Client: Which surface of the target does this nanobody cover? The target is the plasmid maintenance system killer protein from Corynebacterium.

Target sequence: MEFRRNSLRRFHTNGVPPKYIPPELRAAARRKLVMIARATNINDLRIPPANHLERLSGNLDGYYSIRVNAQWRIIFIWTEKGAVDVEFTDYHH

Starting nanobody: QVQLVESGGGLVQAEGSLRLSCLVSGDISGAKAMGWYRQAPGKQREFVARILNNGSTLYADSVRGRFTISKDNSKKTLYLQMGSLQPEDTAVYYCRLITRDYYWGQGTQVTVSS

Folding the sequences together gives this model.
Amino acid sequence: MEFRRNSLRRFHTNGVPPKYIPPELRAAARRKLVMIARATNINDLRIPPANHLERLSGNLDGYYSIRVNAQWRIIFIWTEKGAVDVEFTDYHH
Amino acid sequence: QVQLVESGGGLVQAEGSLRLSCLVSGDISGAKAMGWYRQAPGKQREFVARILNNGSTLYADSVRGRFTISKDNSKKTLYLQMGSLQPEDTAVYYCRLITRDYYWGQGTQVTVSS
Repeated sequence: MEFRRNSLRRFHTNGVPPKYIPPELRAAARRKLVMIARATNINDLRIPPANHLERLSGNLDGYYSIRVNAQWRIIFIWTEKGAVDVEFTDYHH
Repeated sequence: QVQLVESGGGLVQAEGSLRLSCLVSGDISGAKAMGWYRQAPGKQREFVARILNNGSTLYADSVRGRFTISKDNSKKTLYLQMGSLQPEDTAVYYCRLITRDYYWGQGTQVTVSS
């Protein structure tokens, strides 16, 4: 599992939260990162359904996303060796 | 079998420019993305730029506006045009191809002197 930025990797591995992730979302975001890290197949991420696993289009064609809440998503490219370019992004601000 | 060969690295003065090339050989059907990463001494490898199969581009914040990724599908070549180079850009630069799997090149050294 590989991250777009080192601060997100440190958050996943050491629990050091990056400033750009809202404090109220940090626990949920870290749980979702663990789900992505443990997945062996992309379809594992359809559970729980609240992930709303989707394949993105447009400028992010080839990425998948799962939701953290209505505004924030974790996006990544899926490979046989797991997720790469994992990023936490503000979908609505 | 897929192979990636980087070239174009070297020594350049601060504010200078370099163009890196990555020649891809082998079967690239199913390609999802190509990109550039770099590793400075004593640091972890970091993302620099990515180009998606549809031509959309992504950049690390540290290089946005200074670097341009592009590709030539007919030549199976990925490029990184690097401008306004700073000593902090000194690193080994690696080409990457993402398919169902992923592949790394051997790297090319870029050194930016003050």

Consultant: Mostly loops: the target's N-terminal segment around E2 and R4, a patch from G58 to Y63, and a stretch from I77 to D85. Numbering runs sequentially along each chain, without an antibody scheme. All structures and binding outcomes here are computed rather than measured. Each round mutates the binder and compares it with the reference, our best design so far.

Client: Binder R100, in CDR3, meets target E80 through packing, a salt bridge and a backbone hydrogen bond. Does R100->I cost us any binding?

Consultant: Yes, binding is predicted to drop, and no reliable complex emerges. A greasy, branched side chain probably makes a poor neighbor for that carboxylate.

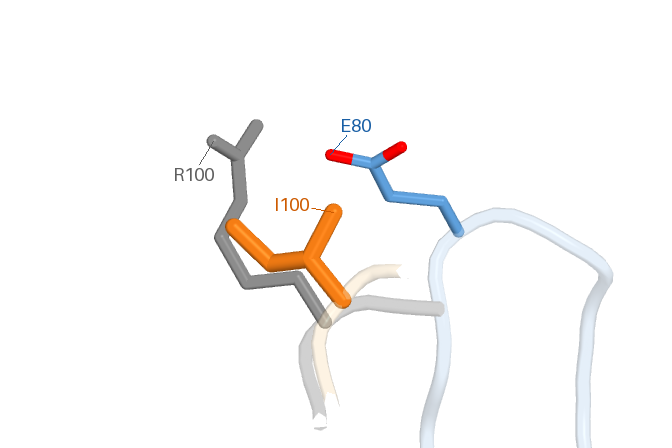
R100->I overlaid on the reference complex near E80, with the old side chain gray, the new one orange and target residues blue. In every panel, a dashed line is a polar contact in that particular model; the text follows the consensus of the predictions, so the two can differ.

Client: In CDR2, L52 rests against target L60 and Y63. How do you rate L52->N?

Consultant: Most likely harmful to predicted binding. Its placement is uncertain, but a polar amide presumably cannot replace leucine against those hydrophobic side chains.

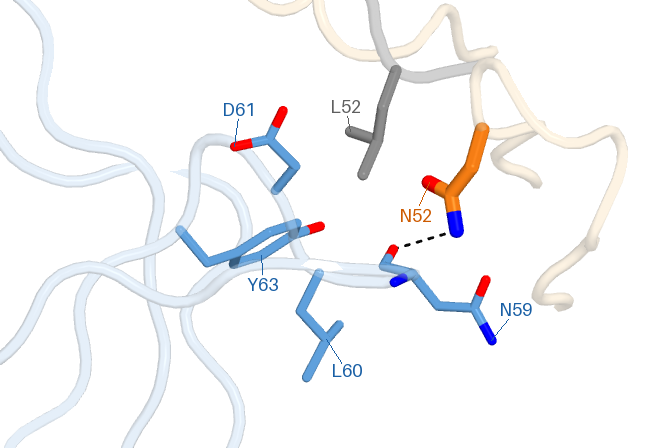
L52->N beside target L60 and Y63.

Client: K32 in CDR1 hydrogen-bonds to target W78's backbone, S56 in CDR2 touches target N59, and D101 in CDR3 forms a salt bridge with target K81. Is binding gained or reduced with K32->R, S56->G and D101->L?

Consultant: Reduced, in the prediction, with no dependable binding arrangement. Any of those contacts could be disturbed, so no single mutation takes the blame.

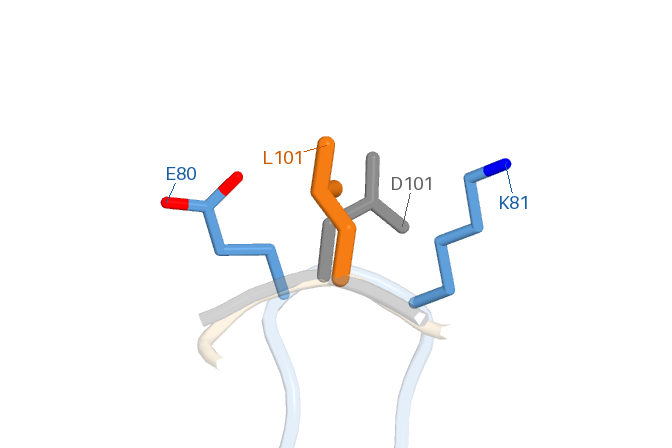
D101->L beside target E80 and K81.

Client: I98, in CDR3, sits against target I77 and V84. Does I98->K enhance affinity over the reference?

Consultant: No, predicted affinity is greatly diminished, and the binder finds no clear position. Burying a charge against two hydrophobic residues is probably costly.

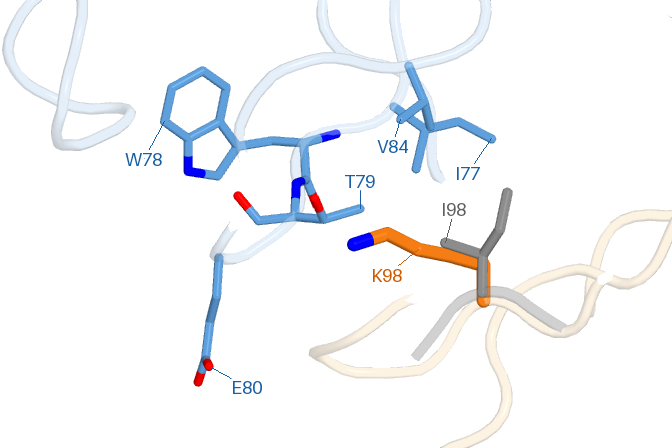
I98->K overlaid on the reference complex near target I77 and V84.

Client: Y102, also in CDR3, lies across target T79, K81 and V84. How does Y102->M stack up?

Consultant: Behind the reference on predicted binding. The complex is unresolved, though a flexible chain plausibly covers this patch less well than a flat ring.

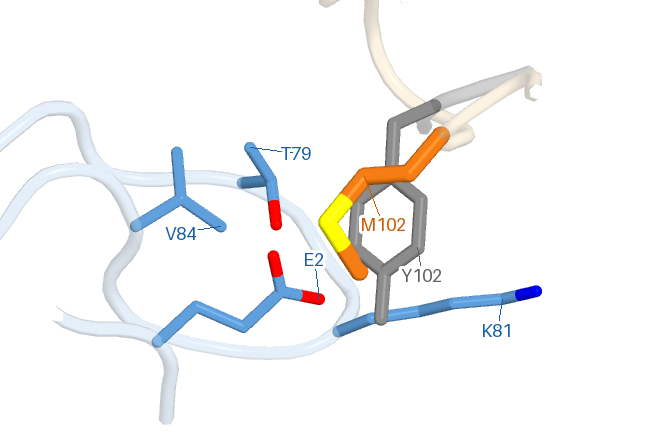
Y102->M beside target T79, K81 and V84.

Client: R50 in CDR2 and R96 in CDR3 form salt bridges with target D85 and E2, respectively, while L52 contacts target L60 and Y63. Do R50->Y, L52->Q and R96->G undermine the reference?

Consultant: Yes, predicted binding falls sharply, leaving no trustworthy structure. Both salt bridges and a hydrophobic side chain go at once, so their effects cannot be separated.

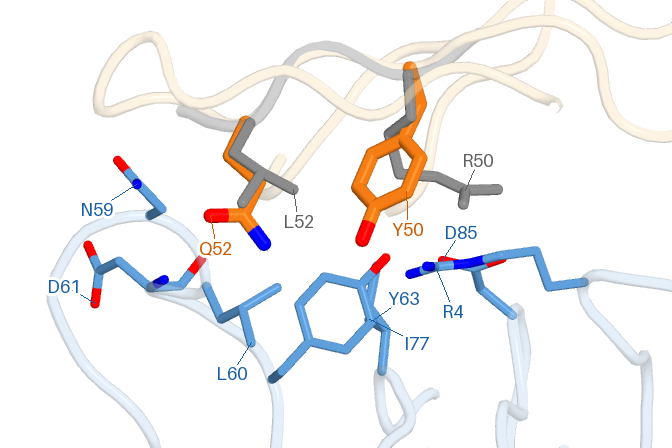
R50->Y and L52->Q overlaid on the reference complex near target L60, Y63 and D85.

Client: Take L52 on target L60 and Y63, R96 paired with target E2, and Y102 on target T79, K81 and V84. Do L52->M, R96->N and Y102->R cost us anything?

Consultant: Yes, binding is expected to weaken. Without a credible complex, I can only suspect the missing charge pair, the missing ring or the altered fit at 52.

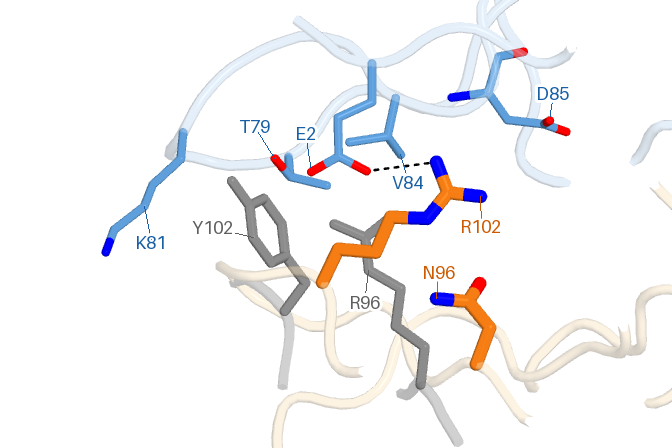
Y102->R and R96->N near target E2, K81 and V84.

Client: How do you rate L52->R alone, where leucine contacts target L60 and Y63?

Consultant: Most likely very harmful, by the prediction. No stable arrangement appears; arginine is probably too long and too charged for this patch.

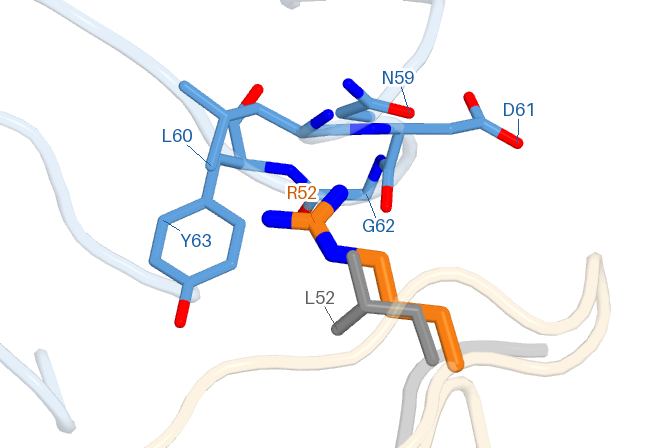
L52->R overlaid on the reference complex near target L60 and Y63.

Client: R100 has its salt bridge, packing and backbone bond with target E80. Is binding gained or reduced with R100->N?

Consultant: Gained, in the prediction, so this becomes the reference. N100 keeps the backbone bond and packing, and binder L58 picks up contact with target R4. The salt bridge appears dispensable. Unlike isoleucine, a compact polar side chain may sit comfortably beside E80.

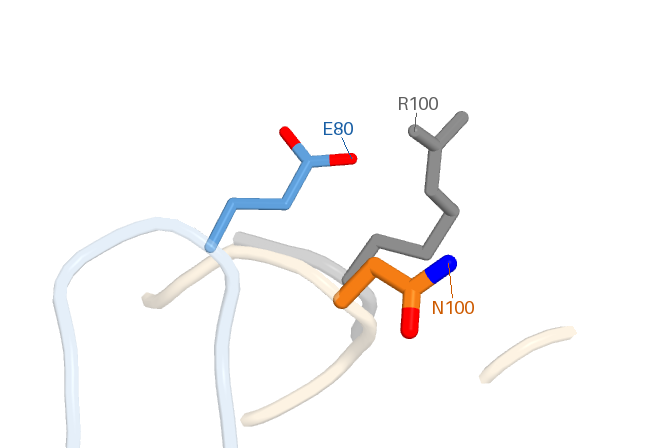
R100->N beside target E80.

Client: K32 now leans on target I77 as well as bonding to target W78's backbone. Does K32->V enhance affinity?

Consultant: No, computed affinity is much diminished, and the binder's position becomes uncertain. Valine is short and has no side-chain donor, so it presumably cannot replace that bond.

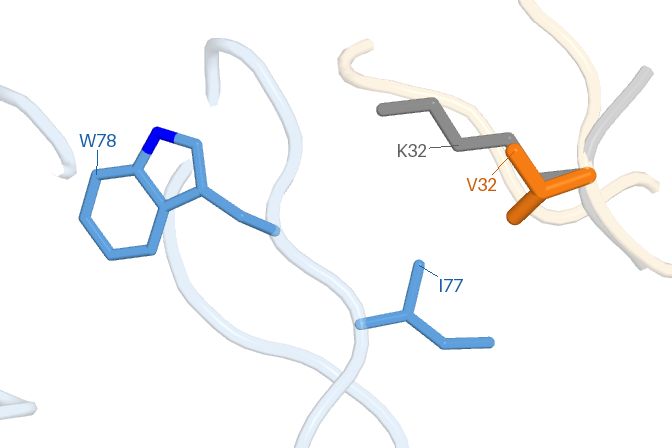
K32->V overlaid on the reference complex near target I77 and W78.

Client: S56 touches target N59. How does S56->Y stack up against the reference?

Consultant: Far ahead on predicted binding, and we carry it forward. Y56 covers both N59 and L60 of the target. Binder N54 gains a hydrogen bond to N59's backbone, and binder R50 no longer sits close to the like-charged target R4. The ring probably extends the hydrophobic contact and helps seat CDR2.

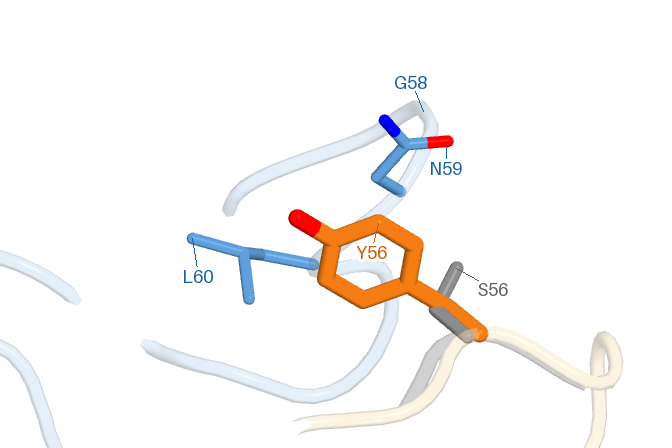
S56->Y beside target G58, N59 and L60.

Client: L52 contacts target L60 and Y63, I98 contacts target I77 and V84, and D101 pairs with target K81. Do L52->H, I98->H and D101->Y undermine the reference?

Consultant: Yes, severely, in the prediction, and no convincing complex forms. Polar rings at both hydrophobic sites are a plausible cause, but none of these mutations is isolated.

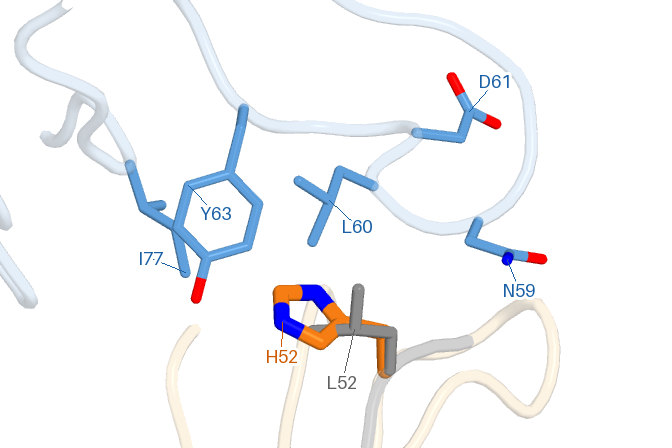
L52->H overlaid on the reference complex near target L60 and Y63.

Client: N100 now rests on target E80, with a further hydrogen bond besides the backbone one. Does N100->Y cost us binding?

Consultant: Yes, the predicted loss is large. The geometry is uncertain, but a rigid ring may crowd the backbone pairing. Both largely nonpolar replacements here fare worse than a polar side chain.

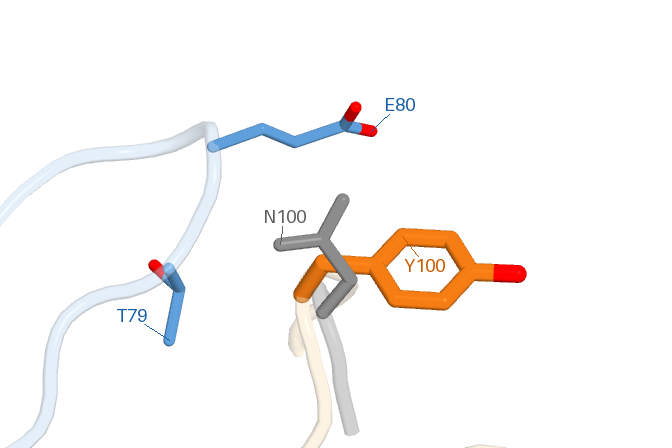
N100->Y overlaid on the reference complex near target T79 and E80.

Client: R50 lies against target D85 and forms a salt bridge with it. How do you rate R50->I?

Consultant: Most likely beneficial to predicted binding, and it joins the reference. I50 only grazes target Y63, I77 and D85, so the contacts don't explain the gain. Perhaps partly burying arginine costs more than its salt bridge repays.

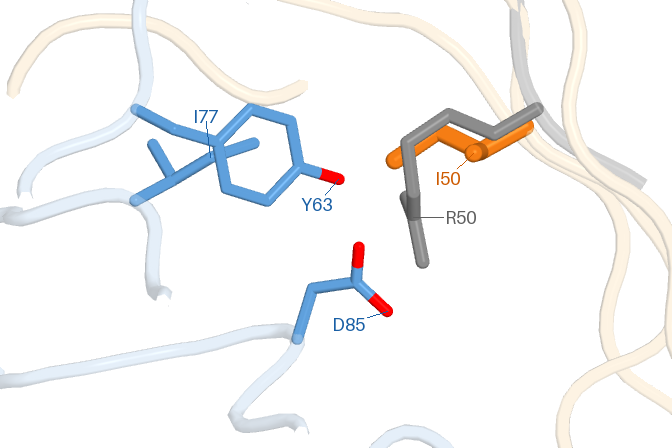
R50->I near target Y63, I77 and D85.

Client: In CDR2, N53 has no lasting target contact, and L58 now just brushes target R4, L60 and Y63. D101 pairs with target K81 but sits near the like-charged target E80. Is binding gained or reduced with N53->R, L58->I and D101->S?

Consultant: Gained, as modelled, and all three are kept. R53 still makes no regular contact, and I58 settles against target R4. S101 gives up the salt bridge but touches and hydrogen-bonds to target E80. Trading repulsion for a hydrogen bond may help, though the credit belongs to the set.

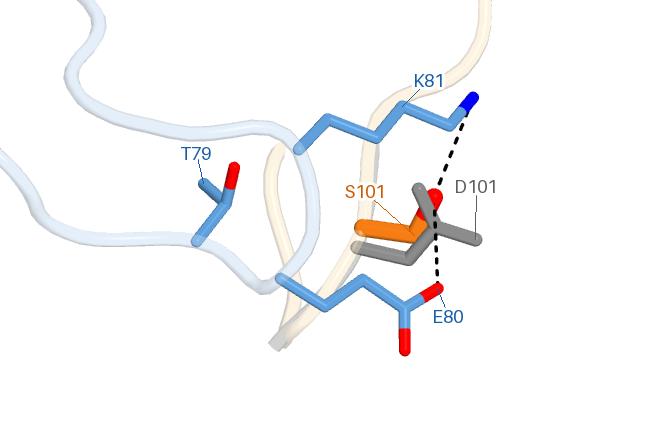
D101->S beside target E80 and K81.

Client: L52 still contacts target L60 and Y63. Does L52->F enhance affinity over the reference?

Consultant: No, predicted affinity is greatly diminished. F52 keeps Y63 but loses L60, and binder N54 loses its bond to target N59's backbone. The larger ring probably shifts CDR2, suggesting that shape matters here as well as hydrophobicity.

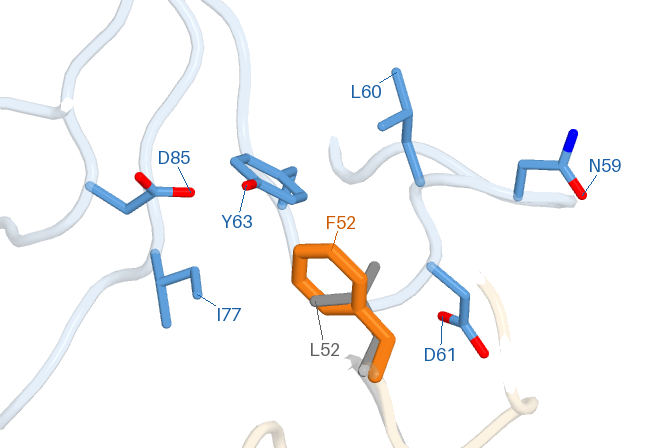
L52->F beside target N59, L60 and Y63.

Client: Which design is best overall?

Consultant: The one carrying R50->I, N53->R, S56->Y, L58->I, R100->N and D101->S. It is predicted to bind far better than the start, with a confidently modelled interface.

Final nanobody: QVQLVESGGGLVQAEGSLRLSCLVSGDISGAKAMGWYRQAPGKQREFVAIILRNGYTIYADSVRGRFTISKDNSKKTLYLQMGSLQPEDTAVYYCRLITNSYYWGQGTQVTVSS

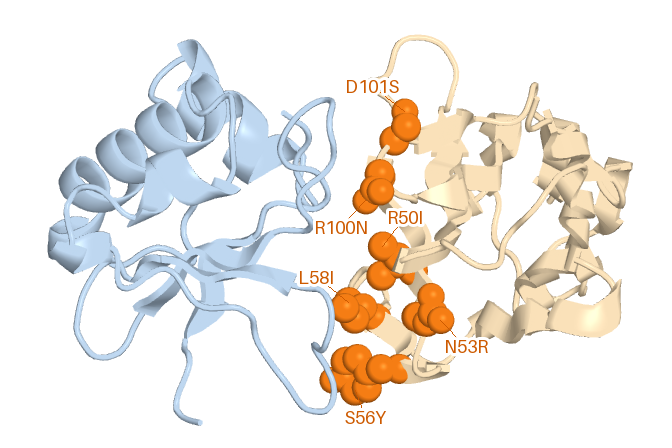
The final complex, with the target pale blue, the binder pale orange and the changed side chains as orange spheres.

Client: So what does this target want from a binder?

Consultant: The predictions favor two closely fitted hydrophobic contacts: binder L52 and Y56 over the target's N59, L60 and Y63 patch, and binder I98 against target I77 and V84. They also favor Y102's ring beside target K81 and V84.

Around these, they favor hydrogen bonds to the target's backbone: K32 to W78, N54 to G58 and N59, and N100 to E80. Compact polar residues at binder 100 and 101 seem to suit target E80, though serine at 101 appears only in combination.

The best design also keeps binder R96 paired with target E2, framework Q44 bonded to target R9, and framework F47 with I58 against target R4, but none of these is tested alone. Salt bridges are not automatically valuable: isoleucine is favored over arginine at binder 50, and asparagine over arginine at 100.

The predictions argue against charge at binder 52 or 98, an amide or a larger ring at 52, a short nonpolar residue at 32, and greasy or aromatic side chains at 100.